# Side-chain variants of a minibinder against a glutaredoxin domain

The target is a glutaredoxin domain-containing protein from Bacillota, or possibly one domain of it: MKVVMYGTKACPDCVEAEEILKEKGIQYLYMEFSDNIGYLKRFLTLRDTNLIFDEVKENHWVGVPCFQFQDGSLSLDIDEVVKRADEEA

The starting binder is a helical miniprotein of 65 residues: MSREEEIKESAEKVKKFLKKNDPELLEGYLKMVEYWLKHPEENEGGYDRSFEIMKDVLDKLIKNQ

The two are predicted to dock like this:
Amino acid sequence: MKVVMYGTKACPDCVEAEEILKEKGIQYLYMEFSDNIGYLKRFLTLRDTNLIFDEVKENHWVGVPCFQFQDGSLSLDIDEVVKRADEEA
Amino acid sequence: MSREEEIKESAEKVKKFLKKNDPELLEGYLKMVEYWLKHPEENEGGYDRSFEIMKDVLDKLIKNQ
Repeated sequence: MKVVMYGTKACPDCVEAEEILKEKGIQYLYMEFSDNIGYLKRFLTLRDTNLIFDEVKENHWVGVPCFQFQDGSLSLDIDEVVKRADEEA
Repeated sequence: MSREEEIKESAEKVKKFLKKNDPELLEGYLKMVEYWLKHPEENEGGYDRSFEIMKDVLDKLIKNQ
């Protein structure tokens, strides 16, 4: 399974999530915002067009880490990512 | 320097950067800054504070310009 992770190393949850992905051997592409403003822009487009961010917007959170699966679906929960990887193994 | 002054100073640097590089992102960022200035109590706590996260990202992007 390959997953795209949107986030930044300034976020402790993002640091922890990347460690979990590595530990579990889950293939991922990290779109780290500080590397390229385009990654941040792509994330914010997803944030503006997906209902999973409604609570995030109401609480004025960034909404990271954010994971996008190969079918285009999103999750904000690293445990869901791990669960999906286990189901595909 | 007070927290409010730090937020305002950072916002001015980011405003110049985003106006040049991504004006659409600027609008969203300024709304977040306005919220954080009105709610200083939310700037206390761990590393999951939205301002600190976005400041670090944008500072690094500005540095690479």

No binder described here has been made or assayed, and structures and binding effects alike are computed.

The target site combines helical residues, among them F33, I37 and L40, with loops around C11 and H60. At the start, binder helix 3 supplies most of the contacts. Its S50 hydrogen-bonds to the backbone of target H60, I53 meets target C11, and M54 lies against target L40 and V62. Further along, binder D56, V57, K60 and L61 together cover target T8, A10, F33, S34, N36 and I37. From the other helices, binder F17 and L25 reach target I37, and Y35 rests on target H60.

All mutations are in the binder. Each variant is built on and compared with the baseline, the best design so far.

1. N21A shortens a loop asparagine that has no steady contact with the target. The variant is predicted to bind worse and is set aside. Its placement on the target is uncertain, so contacts cannot explain the loss.

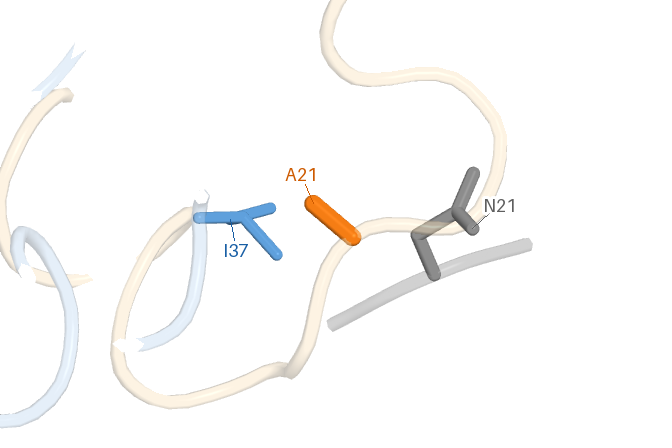
N21A overlaid on the baseline pose near target I37, with the old side chain gray, the new one orange and the target blue. The close-ups each come from a single predicted structure, whose polar contacts are dashed; a bond that most other predictions lack is treated as absent in the text.

2. Y47W enlarges an aromatic residue of helix 3 that has no consistent target partner. Predicted binding is about the same, and the baseline keeps tyrosine. The tryptophan only grazes target H60, while binder D22 gains contact with target K41. The larger ring appears to be tolerated without adding much.

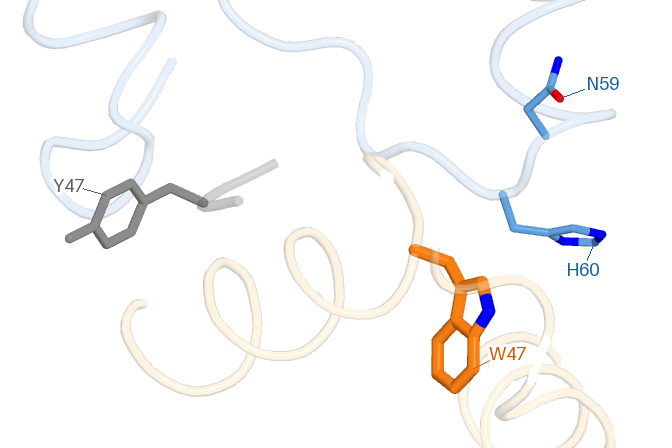
Y47W near target N59 and H60, with the old binder overlaid on the new pose.

3. G28M adds a side chain in helix 2, where glycine makes no steady target contact. This variant is predicted to bind better and becomes the baseline. The methionine lies against target L44, and binder D22 gains contact with target K41. A flexible nonpolar chain probably helps by covering the leucine, and replacing glycine may also steady the helix.

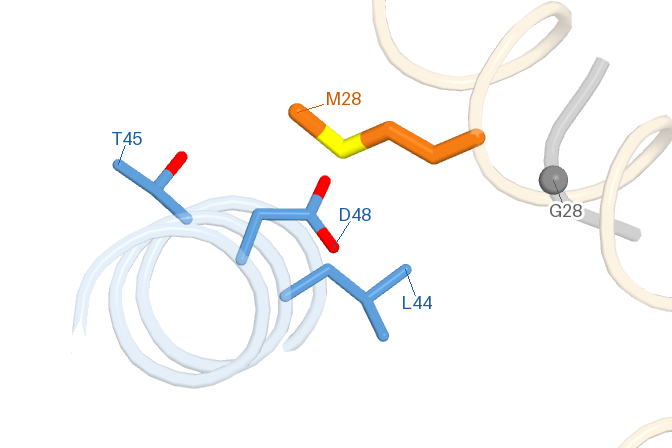
G28M with target L44, T45 and D48.

4. I53F puts an aromatic ring in helix 3, where isoleucine sits against target C11 and V62. Binding is predicted to be far worse, so isoleucine stays. No reliable bound arrangement emerges. The ring may be too bulky for the space between these target loops.

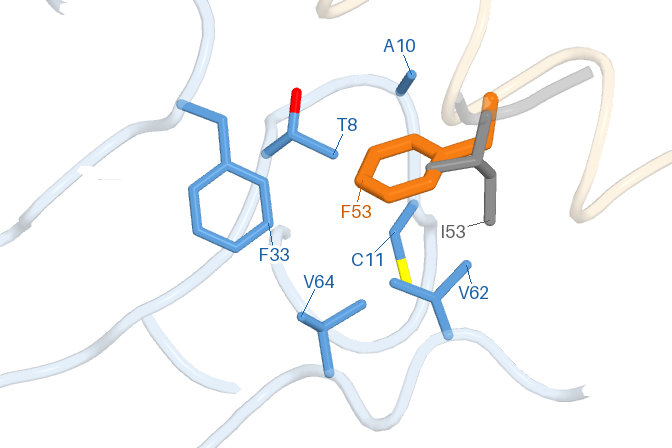
I53F overlaid on the baseline pose among target T8, A10, C11, F33, V62 and V64.

5. L25R replaces a helix 2 leucine that touches target I37, L40 and K41. The prediction is for far worse binding, and the mutation is dropped. The complex cannot be modelled with confidence, but a charged group is probably a poor substitute for leucine on this largely nonpolar patch.

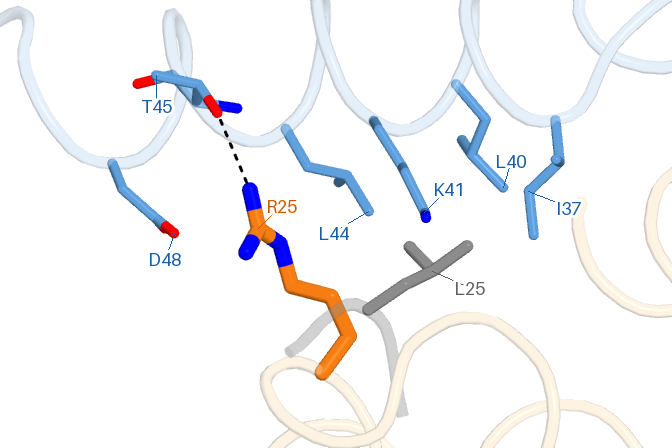
L25R with target I37, L40, K41, L44, T45 and D48.

6. Y35D changes a helix 2 tyrosine that, in the current baseline, both rests on target H60 and hydrogen-bonds to it. Predicted to bind better, the variant becomes the baseline, now G28M+Y35D. The aspartate scarcely reaches the histidine. Elsewhere, binder M28, M32 and W36 gain contacts with target K41, R47 and H60 respectively, while binder I53 loses target V62. The benefit may come from helix 2 settling differently once the ring is gone.

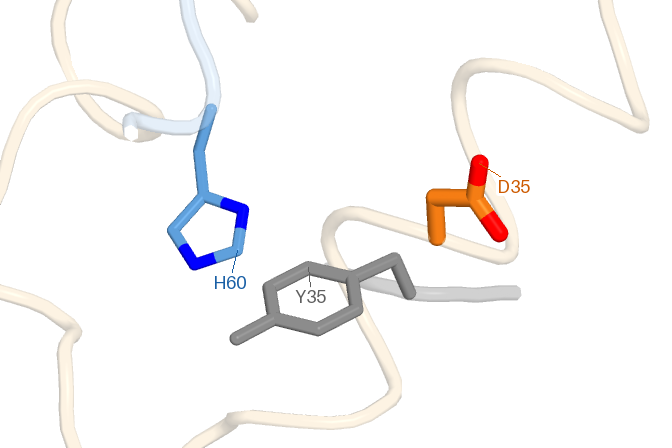
Y35D beside target H60.

7. I53Y introduces a phenol ring in place of the helix 3 isoleucine, which now contacts target C11. The variant is predicted to bind far worse and is not kept. Tyrosine touches target A10, C11 and P12, but binder W36 loses target H60 and V62. Taken with I53F, this suggests that a large ring here disturbs the fit of the wider interface, even when it finds new partners of its own.

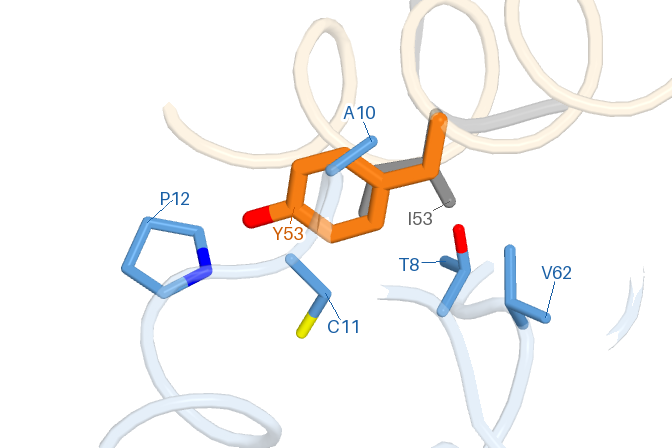
I53Y with target T8, A10, C11, P12 and V62.

8. R49Y exchanges a helix 3 arginine that just brushes target P12. Predicted binding is essentially unchanged, and arginine remains. The tyrosine does settle against the proline, a common pairing for aromatic rings, but the added contact seems to bring no net benefit.

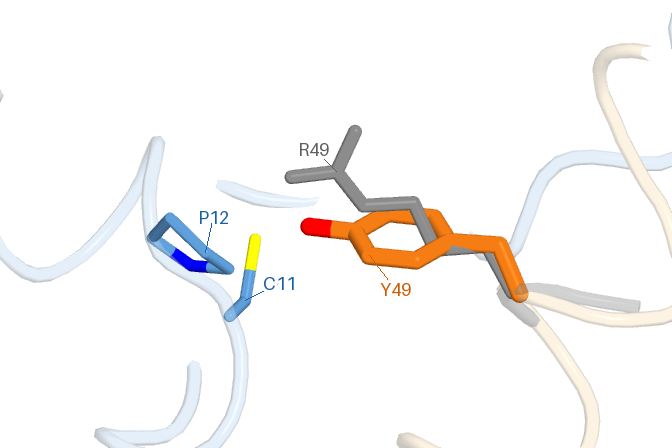
R49Y beside target C11 and P12.

9. S10F places phenylalanine in helix 1, at a serine with no steady target contact. Far worse binding is predicted, leaving the baseline as it is. The variant has no dependable pose, and interface contacts offer no explanation. One possibility is that the ring disrupts the packing of the binder's own helices.

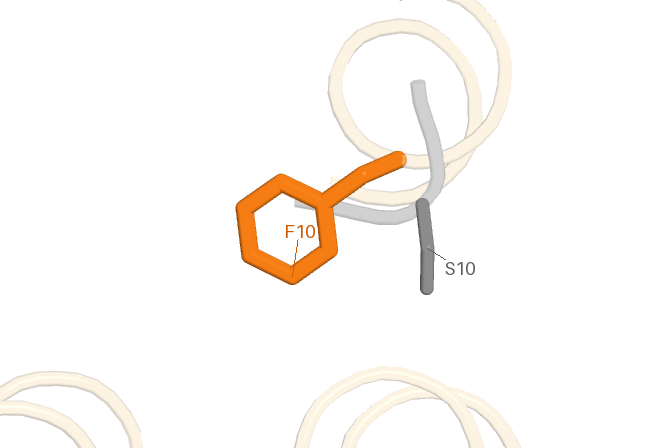
S10F overlaid on the baseline pose, with no target residue close enough to draw.

10. M28T shortens the helix 2 methionine that lies against target K41 and L44. The variant is predicted to bind worse, so methionine is retained. Threonine keeps only the leucine contact, and binder E24 and M32 lose target K41 and R47 respectively. Binder L25 gains target L44 and binder D35 hydrogen-bonds to target H60, apparently without making up the loss. Methionine probably surpasses both threonine and glycine because it reaches further and suits a helix better.

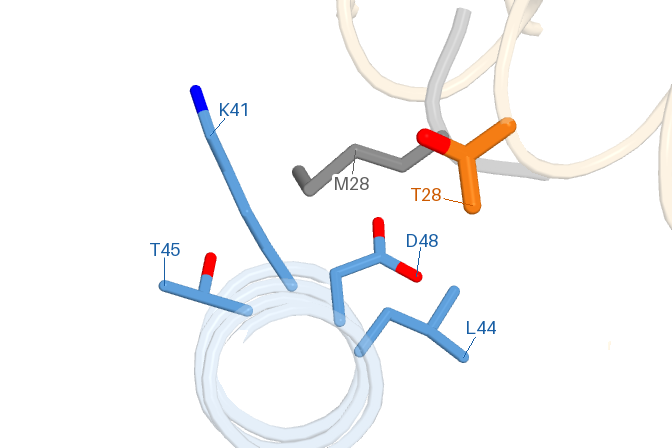
M28T with target K41, L44, T45 and D48.

11. W36Q substitutes glutamine for a helix 2 tryptophan resting on target H60 and V62. In the prediction it binds far worse, and tryptophan stays. Glutamine makes only glancing contact with either residue. The smaller polar chain probably cannot replace the broad indole surface, whether against the target or within the binder.

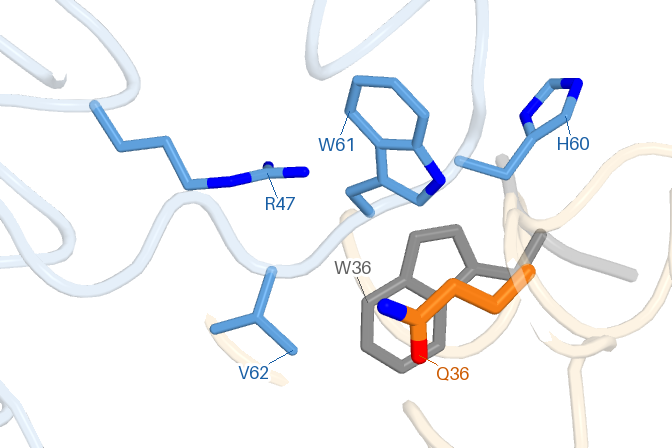
W36Q with target R47, H60, W61 and V62.

12. K31Y replaces a helix 2 lysine in marginal contact with target D48. This variant is predicted to bind far worse and is discarded. Tyrosine finds no steady partner, and binder E24 loses target K41. Removing a positive charge near the aspartate may contribute, though the contacts hardly account for so large an effect.

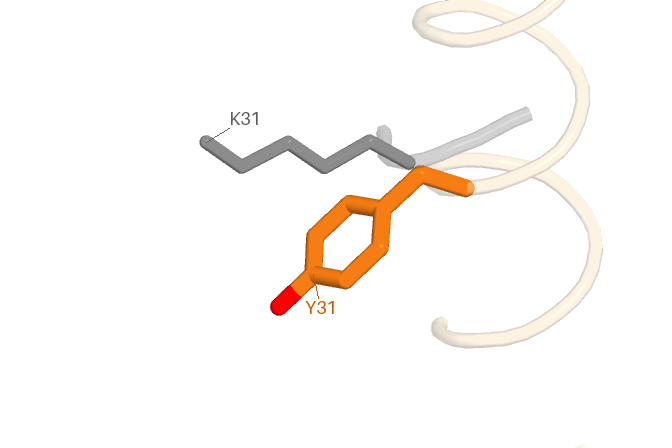
K31Y with the old binder overlaid on the new pose and no target residue close enough to draw.

13. Y47L removes the ring from a helix 3 residue that, in this baseline, leans on target H60. Predicted binding is far worse, and the baseline stands. The leucine variant cannot be placed reliably on the target. Since tryptophan is tolerated in the starting design, the position may need a broad aromatic side chain.

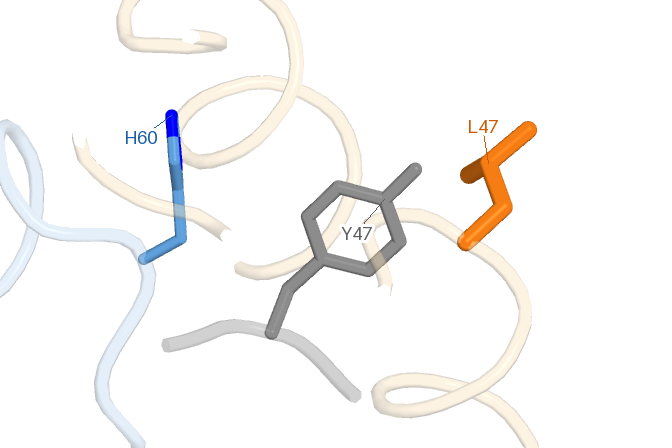
Y47L overlaid on the baseline pose near target H60.

14. M32Y changes a helix 2 methionine that spans target L44 and R47. The variant is predicted to bind worse and is not carried forward. Tyrosine keeps the arginine contact but loses the leucine, while binder D35 gains a hydrogen bond to target H60. A flexible chain may follow this surface more closely than a rigid ring.

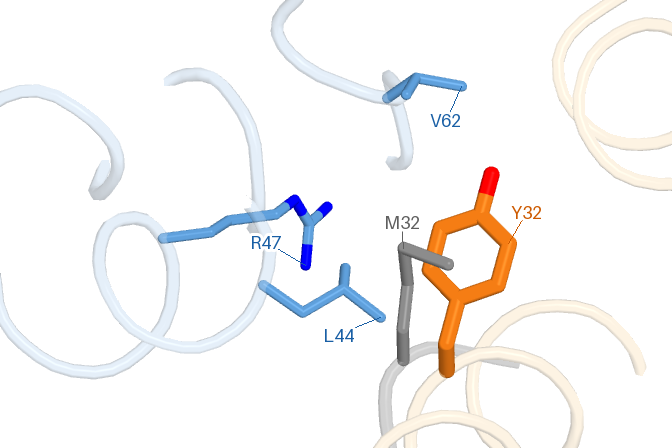
M32Y with target L44, R47 and V62.

15. L25R is now made on the G28M+Y35D baseline, where the leucine still touches target I37, L40 and K41. It is again predicted to bind far worse, and leucine is kept. Arginine lies along target K41 and hydrogen-bonds to its backbone and to target T45, but gives up I37 and L40. Binder D22 loses its salt bridge to target K41, and binder E24 and M32 lose target K41 and R47 respectively. The new hydrogen bonds seem a poor trade for nonpolar packing and an ion pair.

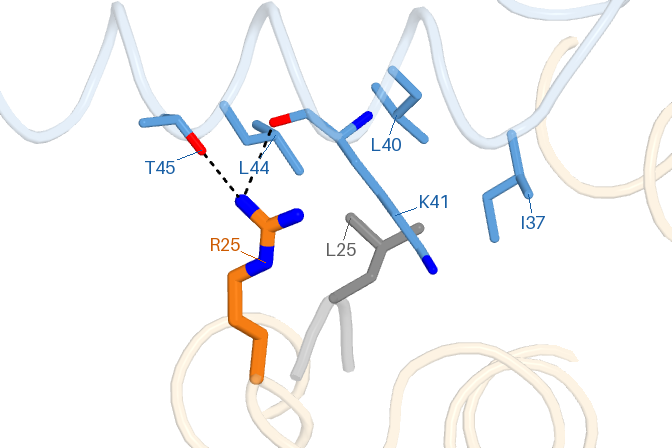
L25R with target I37, L40, K41, L44 and T45.

16. N21K puts lysine at the loop asparagine, which now lightly touches target I37. The variant is predicted to bind far better and becomes the baseline. Lysine touches that isoleucine just as lightly, so its own contacts do not explain the gain. Binder M28 trades target K41 for T45, and binder M32 trades target L44 for V62. Target H60 gains a hydrogen bond with binder D35 and loses its contact with binder W36. The loop mutation may act indirectly, by changing how helix 2 sits.

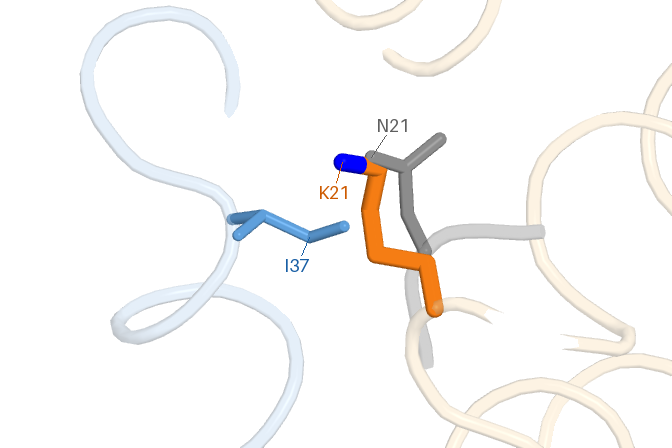
N21K beside target I37.

The best design of the series, N21K+G28M+Y35D, has a confidently modelled interface and is predicted to bind far better than the start. Its sequence is: MSREEEIKESAEKVKKFLKKKDPELLEMYLKMVEDWLKHPEENEGGYDRSFEIMKDVLDKLIKNQ

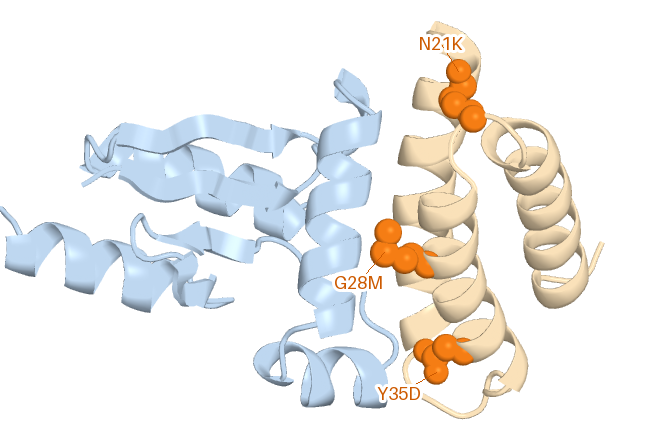
The whole final complex, with the target pale blue, the binder pale orange and the side chains of N21K+G28M+Y35D as orange spheres.

Against this target, the predictions favor a nonpolar core built largely from aliphatic side chains. Binder L25 covers target I37, L40 and K41, and a compact I53 fits against target C11 and V62. Flexible methionines suit binder position 28, over target L44 and T45, and position 32, over target R47 and V62. Binder F17, M54, V57 and L61 complete this surface, although no variant probes them.

Polar contacts accompany the core. Binder D22 and E24 form salt bridges with target K41, binder S50 hydrogen-bonds to the backbone of target H60 and V62, and binder D35 hydrogen-bonds to target H60. In the binder, the predictions prefer aspartate to tyrosine at 35, lysine to asparagine or alanine at 21, and aromatic residues at 36 and 47, even though positions 21, 36 and 47 are not among the final design's firm contacts.

The binder changes that the predictions disfavor are arginine at 25, glycine or threonine at 28, glutamine at 36, leucine at 47, and the aromatic replacements tried at 10, 31, 32 and 53. They favor keeping the fit of the whole interface over adding contacts at a single position.